Side-chain replacements in a nanobody against trigger factor

An isoleucine lies within reach on a beta strand otherwise rich in glutamate and lysine, a nonpolar foothold on a charged surface. It belongs to the target, the FKBP-type prolyl isomerase domain of trigger factor from Borrelia turicatae. The binder is a nanobody.

Target sequence: GSIVRVDFVELDDSLSEILTTKRQDFVFTVGESNNYYGFDNDIIGMKKDEEKIVEKNYGMDYKFSELANSFKRLKISLKDIKRRDIP

Starting nanobody: EVQLVESGGGLVQPGGSLRLSCAASGFTFRLSRHGWFRQAPGQEREFVALIGEGAGGTDYEDSAKGRFTISRDNAKNTVYLQMNSLKPEDTGVYFCAAVVRGHSPITYWLYWGQGTQVTVSS

Co-folded model of the target and the binder:
């Protein structure tokens, strides 16, 4: 999958950033679904400099207990897309 | 293409009023949420007001309550911010935001205008 660089942050009900959750320049490979919030598929189709808000409901059995049984609103900003070369 | 074009900013004395407008195009206006955010130099962009879809409900940051009114005119695809009793602390660039439903029911596109300057100074 593609290598992407994103900024992301949780938003409150007023769409204000919850700054303690803010991550900048987070790099990962799309399709490696190990990230904490599980937003890998939500960024498909984004272009550089676009922003999305994704609303997540995490179930009781979610793999990260801090998020289990919760609702989170994430703002995701796509900063860069690079194709990973595979020899 | 989505466009948000703000207008109505300017220089005003403390205690004065301004009405900001945000003309929107390129999406189904009645199905979007809208907000106003402001940014002073050296500061992060802060929430000011939010209005829901359709005839939707409103929300305001604490210092704006009782002074500012967000509204929408769905026939004109326009969002307004009526700002009364302006204070120097209200100075900044005011950005219109649109939160537009994506293809998935849990995703939304976030769009911003270019901003309009509001300066409250004696």
């Amino acid at each position: 999958g593609s290598i992407v660089r994103v900024d992301f942050v949780e938003l409150d009900d007023s769409l204000s950033e919850i700054l303690t959750t803010k991550r900048q320049d987070f790099v990962f490979t799309v399709g490696e679904s190990n990230n904490y919030y599980g937003f890998d598929n939500d960024i498909i189709g984004m272009k550089k400099d676009e922003e999305k808000i994704v609303e997540k409901n995490y179930g009781m059995d979610y793999k990260f207990s801090e998020l289990a049984n919760s609702f989170k609103r994430l703002k995701i900003s796509l900063k860069d897309i690079k194709r990973r070369d595979i020899p | 293409e989505v466009q948000l074009v703000e207008s109505g900013g300017g220089l005003v004395q403390p205690g004065g009023s301004l009405r900001l407008s945000c003309a929107a195009s390129g999406f189904t206006f009645r199905l979007s949420r809208h907000g106003w955010f402001r940014q002073a130099p050296g500061q992060e962009r802060e929430f000011v007001a939010l209005i829901g879809e359709g005839a939707g409900g409103t929300d305001y940051e604490d210092s704006a309550k009782g002074r500012f009114t967000i509204s929408r005119d769905n026939a004109k695809n326009t969002v307004y911010l009526q700002m009364n009793s302006l204070k120097p602390e209200d100075t900044g660039v005011y950005f219109c935001a649109a939160v537009v439903r994506g293809h998935s029911p849990i995703t939304y596109w976030l769009y911003w205008g270019q901003g309009t300057q509001v300066t409250v100074s004696s």

Numbering runs sequentially along each chain and follows no antibody scheme. All structures and binding outcomes here are predicted, and none is measured.

At the start, the nanobody's third binding loop, CDR3, lies alongside this strand. Its Ile106, Tyr108 and Leu110 form backbone hydrogen bonds with target Glu55, Ile53 and Glu51, respectively. Each trial makes one replacement in the nanobody and is compared with the baseline, the best design so far.

Trial 1. The replacement is leucine 110 to histidine, in CDR3. Besides its backbone bond, the leucine rests against target Glu51, Ile53 and Lys75. The variant's predicted grip on the target loosens. No reliable bound arrangement emerges, so its contacts are unknown, but a polar ring may suit Ile53 and the neighbouring carbon chains less well than leucine does. Leu110 stays.

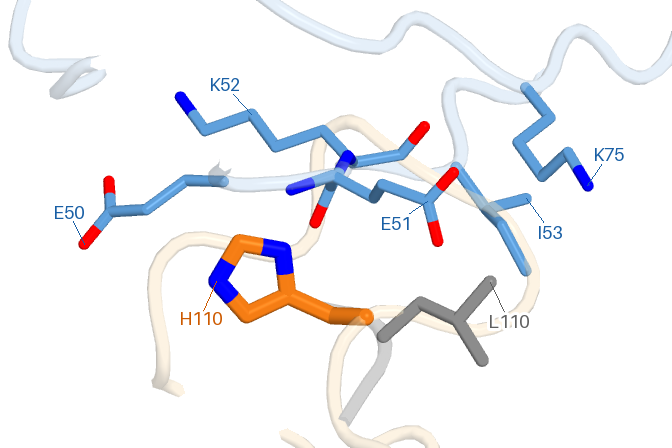
Leucine 110 to histidine, overlaid on the earlier design's pose, with the old side chain gray, the new one orange and target residues including Glu51, Ile53 and Lys75 blue. The close-ups each come from a single predicted structure, whose polar contacts are dashed; the description keeps to bonds found in a majority of the models.

Trial 2. Next door, tryptophan 109 changes to lysine. The tryptophan covers target Met46, Glu50 and Lys52. Relative to the baseline, the computed association weakens. The variant cannot be placed with confidence. Lysine could in principle pair with Glu50, but it probably cannot stand in for the broad ring, and Lys52 may repel it. Trp109 is retained.

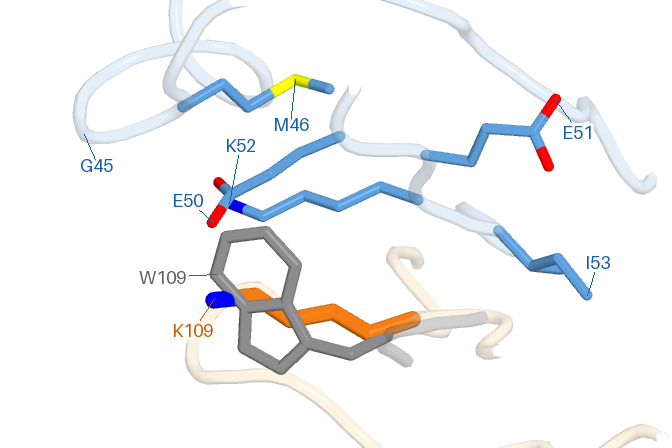
Tryptophan 109 to lysine, overlaid on the earlier design's pose, with target Met46, Glu50 and Lys52.

Trial 3. In CDR2, aspartate 59 changes to serine. The aspartate forms a hydrogen bond with Ser14 in a target loop. The replacement is predicted to enhance binding. Ser59 makes no lasting contact with the target, so the contacts do not explain the gain. Removing negative charge near a loop that carries Asp13 and Glu17 may help. Ser59 joins the baseline.

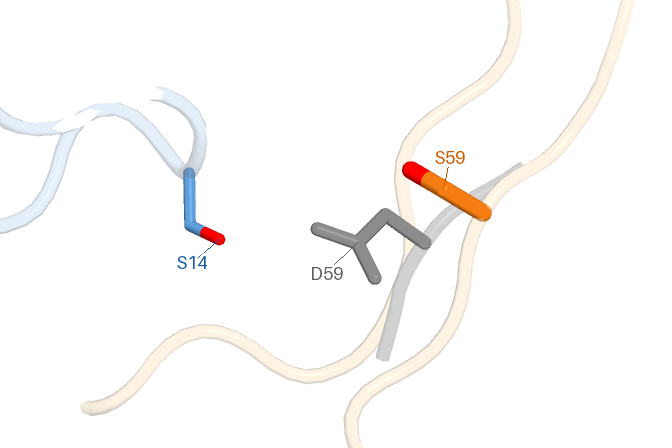
Aspartate 59 to serine, with target Ser14.

Trial 4. In CDR1, histidine 34 changes to methionine. The histidine has no consistent contact with the target. The modelled grip tightens. Methionine makes no such contact either, which suggests an indirect effect. This position usually faces a nanobody's core, where methionine is common and may support the binding loops better. Met34 is carried forward with Ser59.

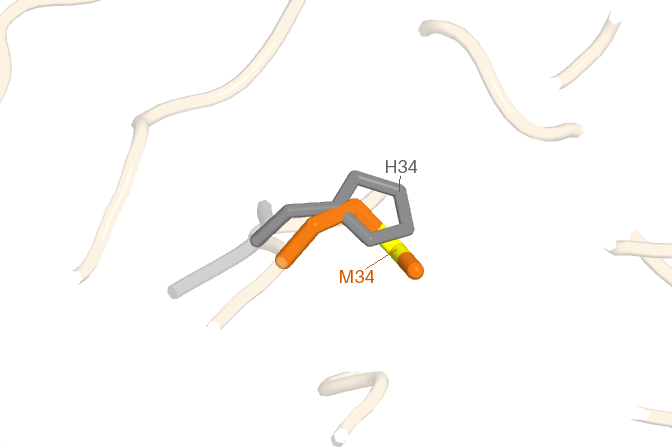
Histidine 34 to methionine, with no target residue near enough to be drawn.

Trial 5. Also in CDR1, arginine 33 changes to methionine. In the current baseline, the arginine forms a salt bridge with target Glu55 while lying near the positive charge of target Arg73. The predicted association weakens greatly, and no dependable complex is obtained. Arginine's charge or polar reach apparently contributes more than any repulsion from Arg73 costs. Arg33 stays.

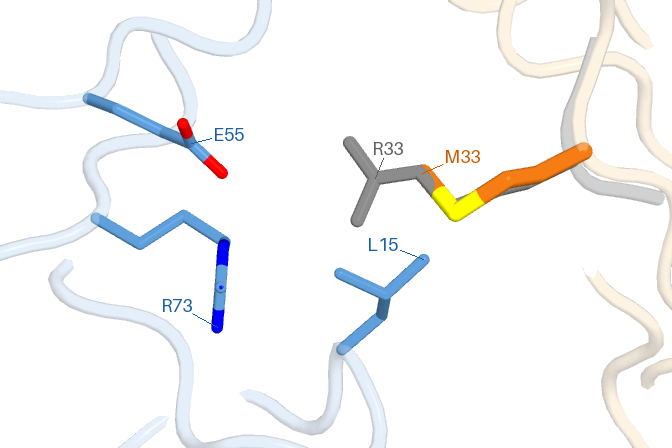
Arginine 33 to methionine, with target Leu15, Glu55 and Arg73.

Trial 6. The replacement is tryptophan 109 to leucine, at the CDR3 position that lies against target Met46, Glu50 and Lys52. The prediction is a large reduction in binding, with the nanobody's placement left uncertain. Nonpolar character alone seems insufficient here, since leucine, like lysine, lacks a wide, flat surface to span these residues. The baseline keeps Trp109.

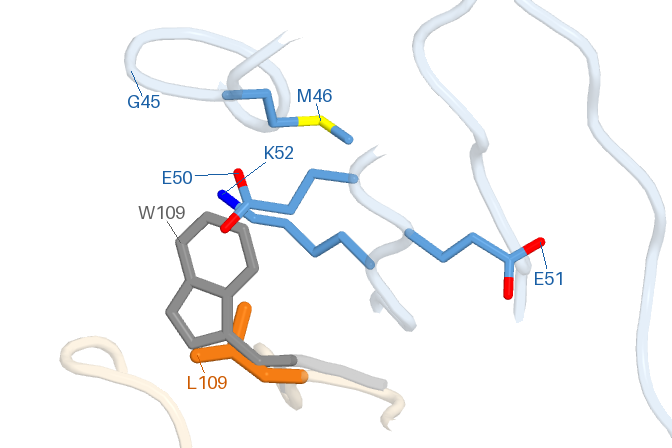
Tryptophan 109 to leucine, with target Met46, Glu50 and Lys52.

Trial 7. In CDR3, tyrosine 108 changes to arginine. The tyrosine bonds to target Ile53 through its backbone and lies against Ile53 and Glu55. The computed grip loosens sharply, and no trustworthy binding geometry results. Any attraction between arginine and Glu55 presumably fails to repay the loss of an aromatic ring over the strand. Tyr108 stays.

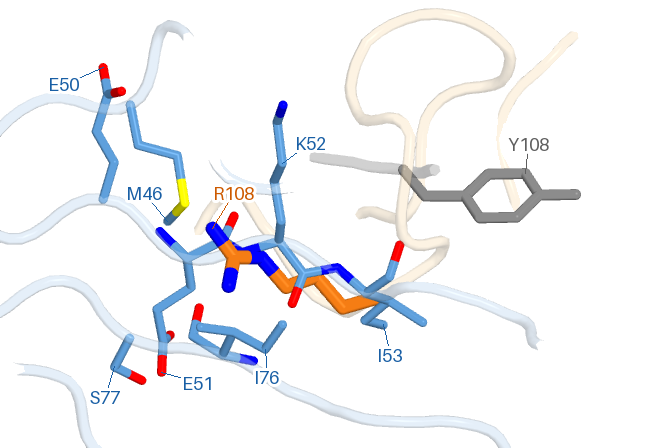
Tyrosine 108 to arginine, overlaid on the earlier design's pose, with target residues including Glu51, Lys52 and Ile53.

Trial 8. Changing tyrosine 108 to isoleucine puts a branched hydrocarbon where the ring meets target Ile53 and Glu55. Against the baseline, the modelled association is far weaker. The complex is too uncertain to supply new contacts. Isoleucine generally suits beta strands, so the likely shortfall is in reach and shape. The baseline is unchanged.

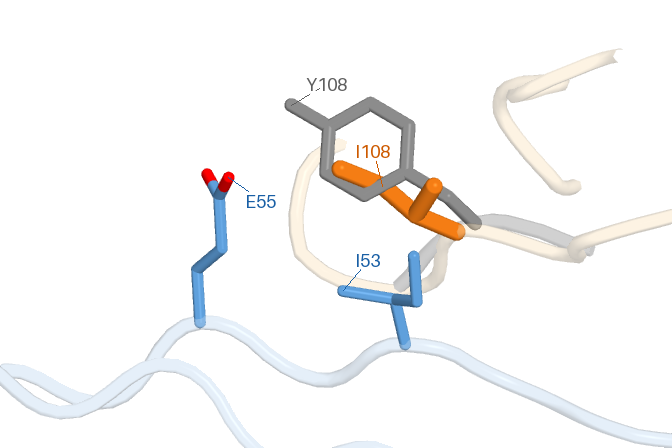
Tyrosine 108 to isoleucine, overlaid on the earlier design's pose, with target Ile53 and Glu55.

Trial 9. Near the beginning of CDR3, valine 99 changes to tyrosine. The valine touches target Ile53. Predicted binding falls steeply, and the variant has no well-defined position on the target. Because nanobody Tyr108 also leans on Ile53, another large ring may crowd a space that valine fits. Val99 is kept.

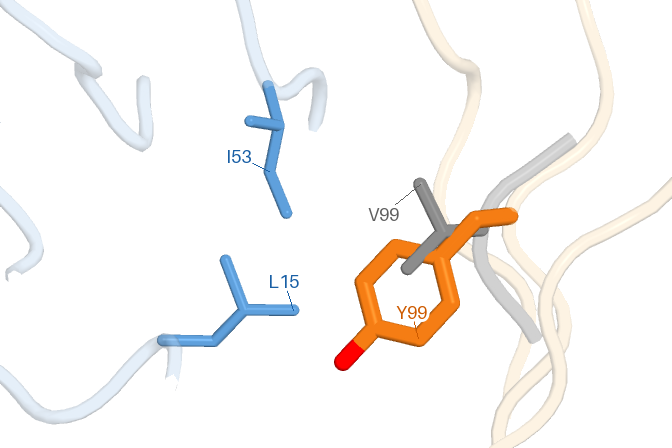
Valine 99 to tyrosine, with target Leu15 and Ile53.

Trial 10. In CDR2, leucine 50 changes to lysine. In the baseline, this leucine meets Leu15 in a target loop. The grip is predicted to loosen greatly. No convincing complex is found. A plausible cause is that lysine brings a charge, which is costly to shield from water, into a contact between hydrocarbons. Leu50 remains.

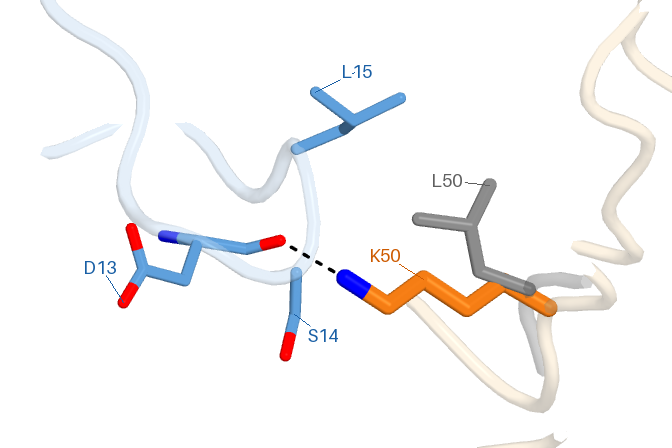
Leucine 50 to lysine, with target Asp13, Ser14 and Leu15.

Trial 11. The replacement is leucine 110 to asparagine. This CDR3 leucine now touches target Glu51 and Lys75 and keeps its backbone bond to Glu51. The computed association weakens severely, leaving the bound arrangement unresolved. Together with the histidine result, this suggests that the position needs nonpolar bulk against the carbon stems of its charged neighbours. Leu110 stays.

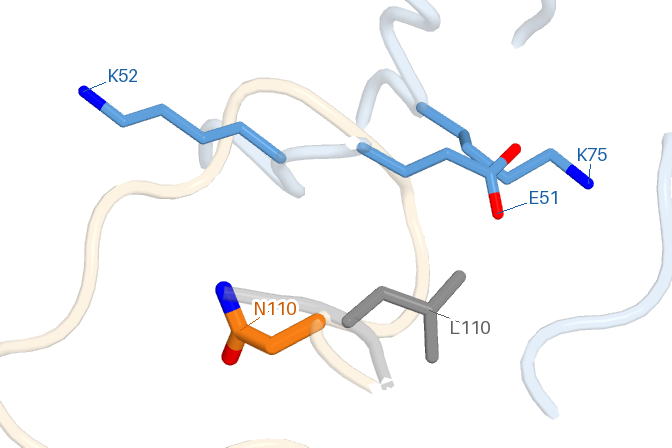
Leucine 110 to asparagine, overlaid on the earlier design's pose, with target Glu51, Lys52 and Lys75.

Trial 12. In CDR3, threonine 107 changes to leucine. The threonine sits against target Val54 on the strand and Asp42 in a helix. The prediction is much poorer binding, with no reliable placement. Leucine may be too large for the space, and it lacks the branching next to the backbone that helps threonine favor an extended chain. Thr107 is retained.

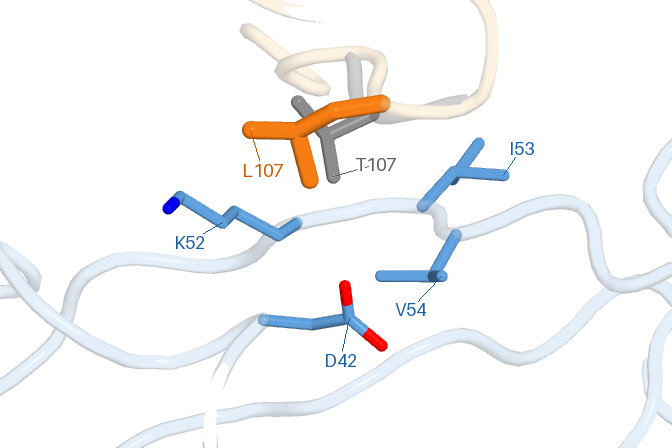
Threonine 107 to leucine, with target Asp42, Lys52, Ile53 and Val54.

Trial 13. Changing threonine 107 to serine keeps the hydroxyl and removes a methyl group from the residue touching target Asp42 and Val54. The modelled grip loosens. Serine only grazes target Ile53 and Val54. Since both a larger and a smaller side chain fare worse, threonine's size and branching probably match this spot. The baseline stands.

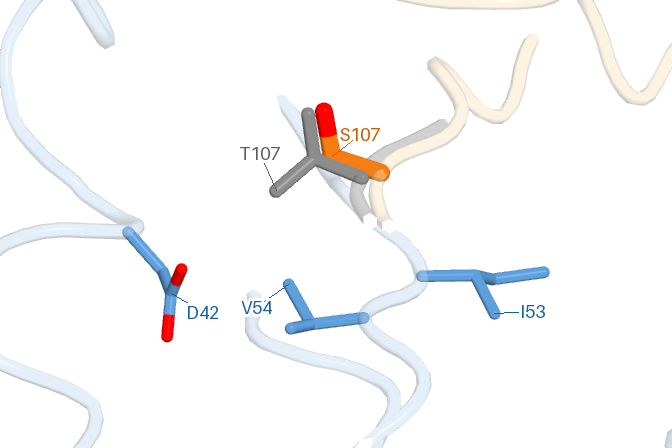
Threonine 107 to serine, with target Asp42, Ile53 and Val54.

Trial 14. In CDR3, isoleucine 106 changes to valine. The isoleucine engages the target through a backbone hydrogen bond to Glu55. Relative to the baseline, the predicted association weakens. Valine keeps that bond and also rests against Glu55, while nanobody Arg33 loses its salt bridge to the same glutamate. These opposing changes do not establish a cause. The valine is not carried forward.

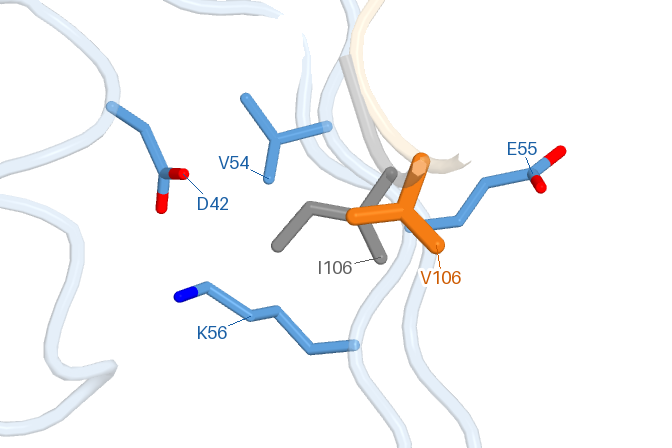
Isoleucine 106 to valine, with target Asp42, Val54, Glu55 and Lys56.

Trial 15. Changing tyrosine 108 to glutamine puts a flexible, neutral amide in place of the CDR3 ring on target Ile53 and Glu55. Computed binding drops sharply, and the variant's position is uncertain. Charged, aliphatic and neutral polar replacements have now all fared far worse, which points to the aromatic ring as the useful feature. Tyr108 stays.

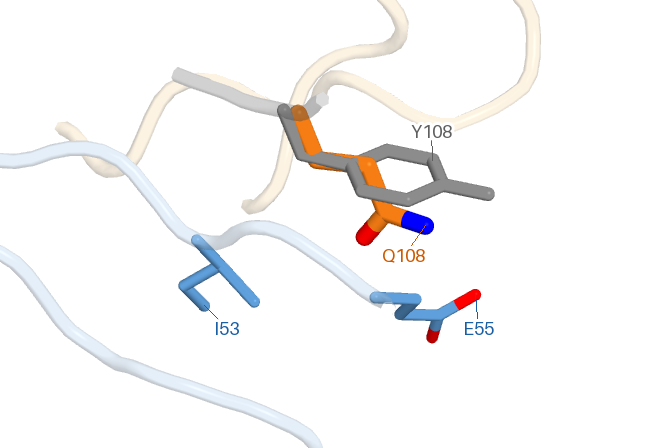
Tyrosine 108 to glutamine, with target Ile53 and Glu55.

Trial 16. Changing isoleucine 106 to glycine removes the side chain from the CDR3 residue whose backbone bonds to target Glu55. The predicted grip tightens. Glycine preserves the backbone bond, and nanobody Arg33 again loses its salt bridge to Glu55, so that loss alone cannot explain the valine result. Glycine may let the loop take a shape that branched residues resist, though the contacts do not show this. Gly106 joins Met34 and Ser59 in the baseline.

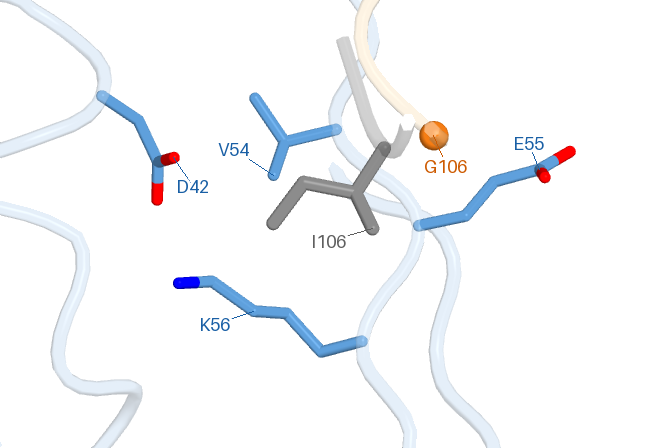
Isoleucine 106 to glycine, with target Asp42, Val54, Glu55 and Lys56.

Trial 17. The replacement is tryptophan 109 to lysine, now on the updated baseline, where the ring still covers target Met46, Glu50 and Lys52. The modelled association weakens greatly, and no credible bound arrangement appears. The gains elsewhere do not seem to make the ring's broad surface dispensable. Trp109 is kept.

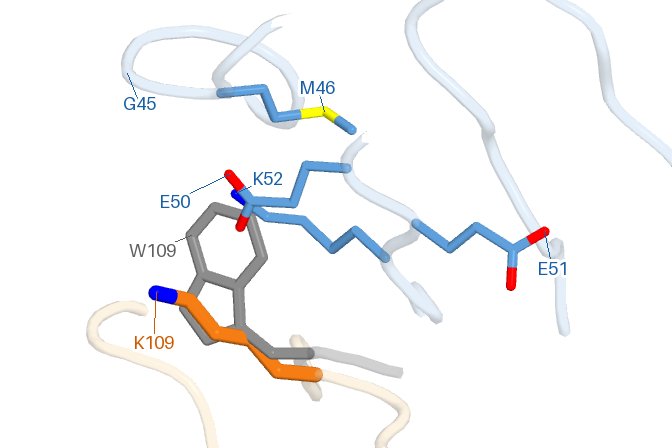
Tryptophan 109 to lysine, with target Gly45, Met46, Glu50, Glu51 and Lys52.

The best design overall is that of trial 16, which combines histidine 34 to methionine, aspartate 59 to serine and isoleucine 106 to glycine. It is predicted to bind far better than the starting nanobody, and its interface is modelled with confidence.

Final nanobody: EVQLVESGGGLVQPGGSLRLSCAASGFTFRLSRMGWFRQAPGQEREFVALIGEGAGGTSYEDSAKGRFTISRDNAKNTVYLQMNSLKPEDTGVYFCAAVVRGHSPGTYWLYWGQGTQVTVSS

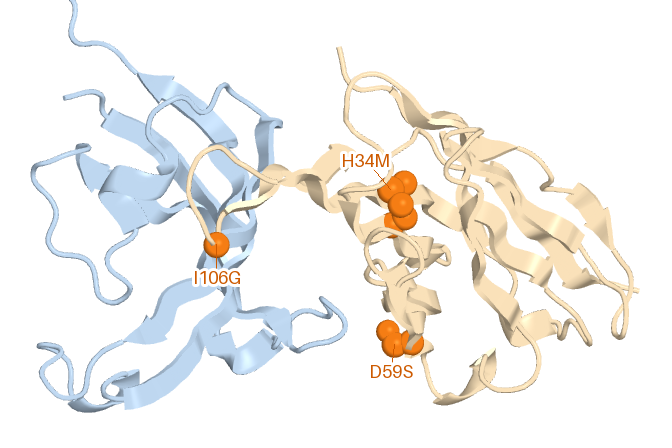
The whole final complex, with the target pale blue, the nanobody pale orange and the side chains that differ from the start as orange spheres.

For this target, the predictions favor a CDR3 that pairs its backbone with the strand from Glu51 to Glu55 and covers it with well-fitted side chains. On the nanobody, that means a compact, branched threonine at 107, an aromatic tyrosine at 108, a broad tryptophan at 109 and a nonpolar leucine at 110. A small valine at 99 completes the cluster around target Ile53, and a leucine at 50 meets target Leu15. Framework Phe47 touches target Ser14 and framework Trp112 hydrogen-bonds to target Glu51, though neither is tested.

Around this core, the predictions prefer methionine at nanobody position 34, serine at 59 and glycine at 106, none through an evident side-chain contact with the target. They also prefer arginine to methionine at 33, although the best design lacks its salt bridge. The changes to avoid are losing the rings at 108 and 109, putting polar or charged groups at 50 and 110, adding bulk at 99 and resizing 107. Although this surface is rich in charge, the predictions chiefly reward backbone pairing and close nonpolar fit.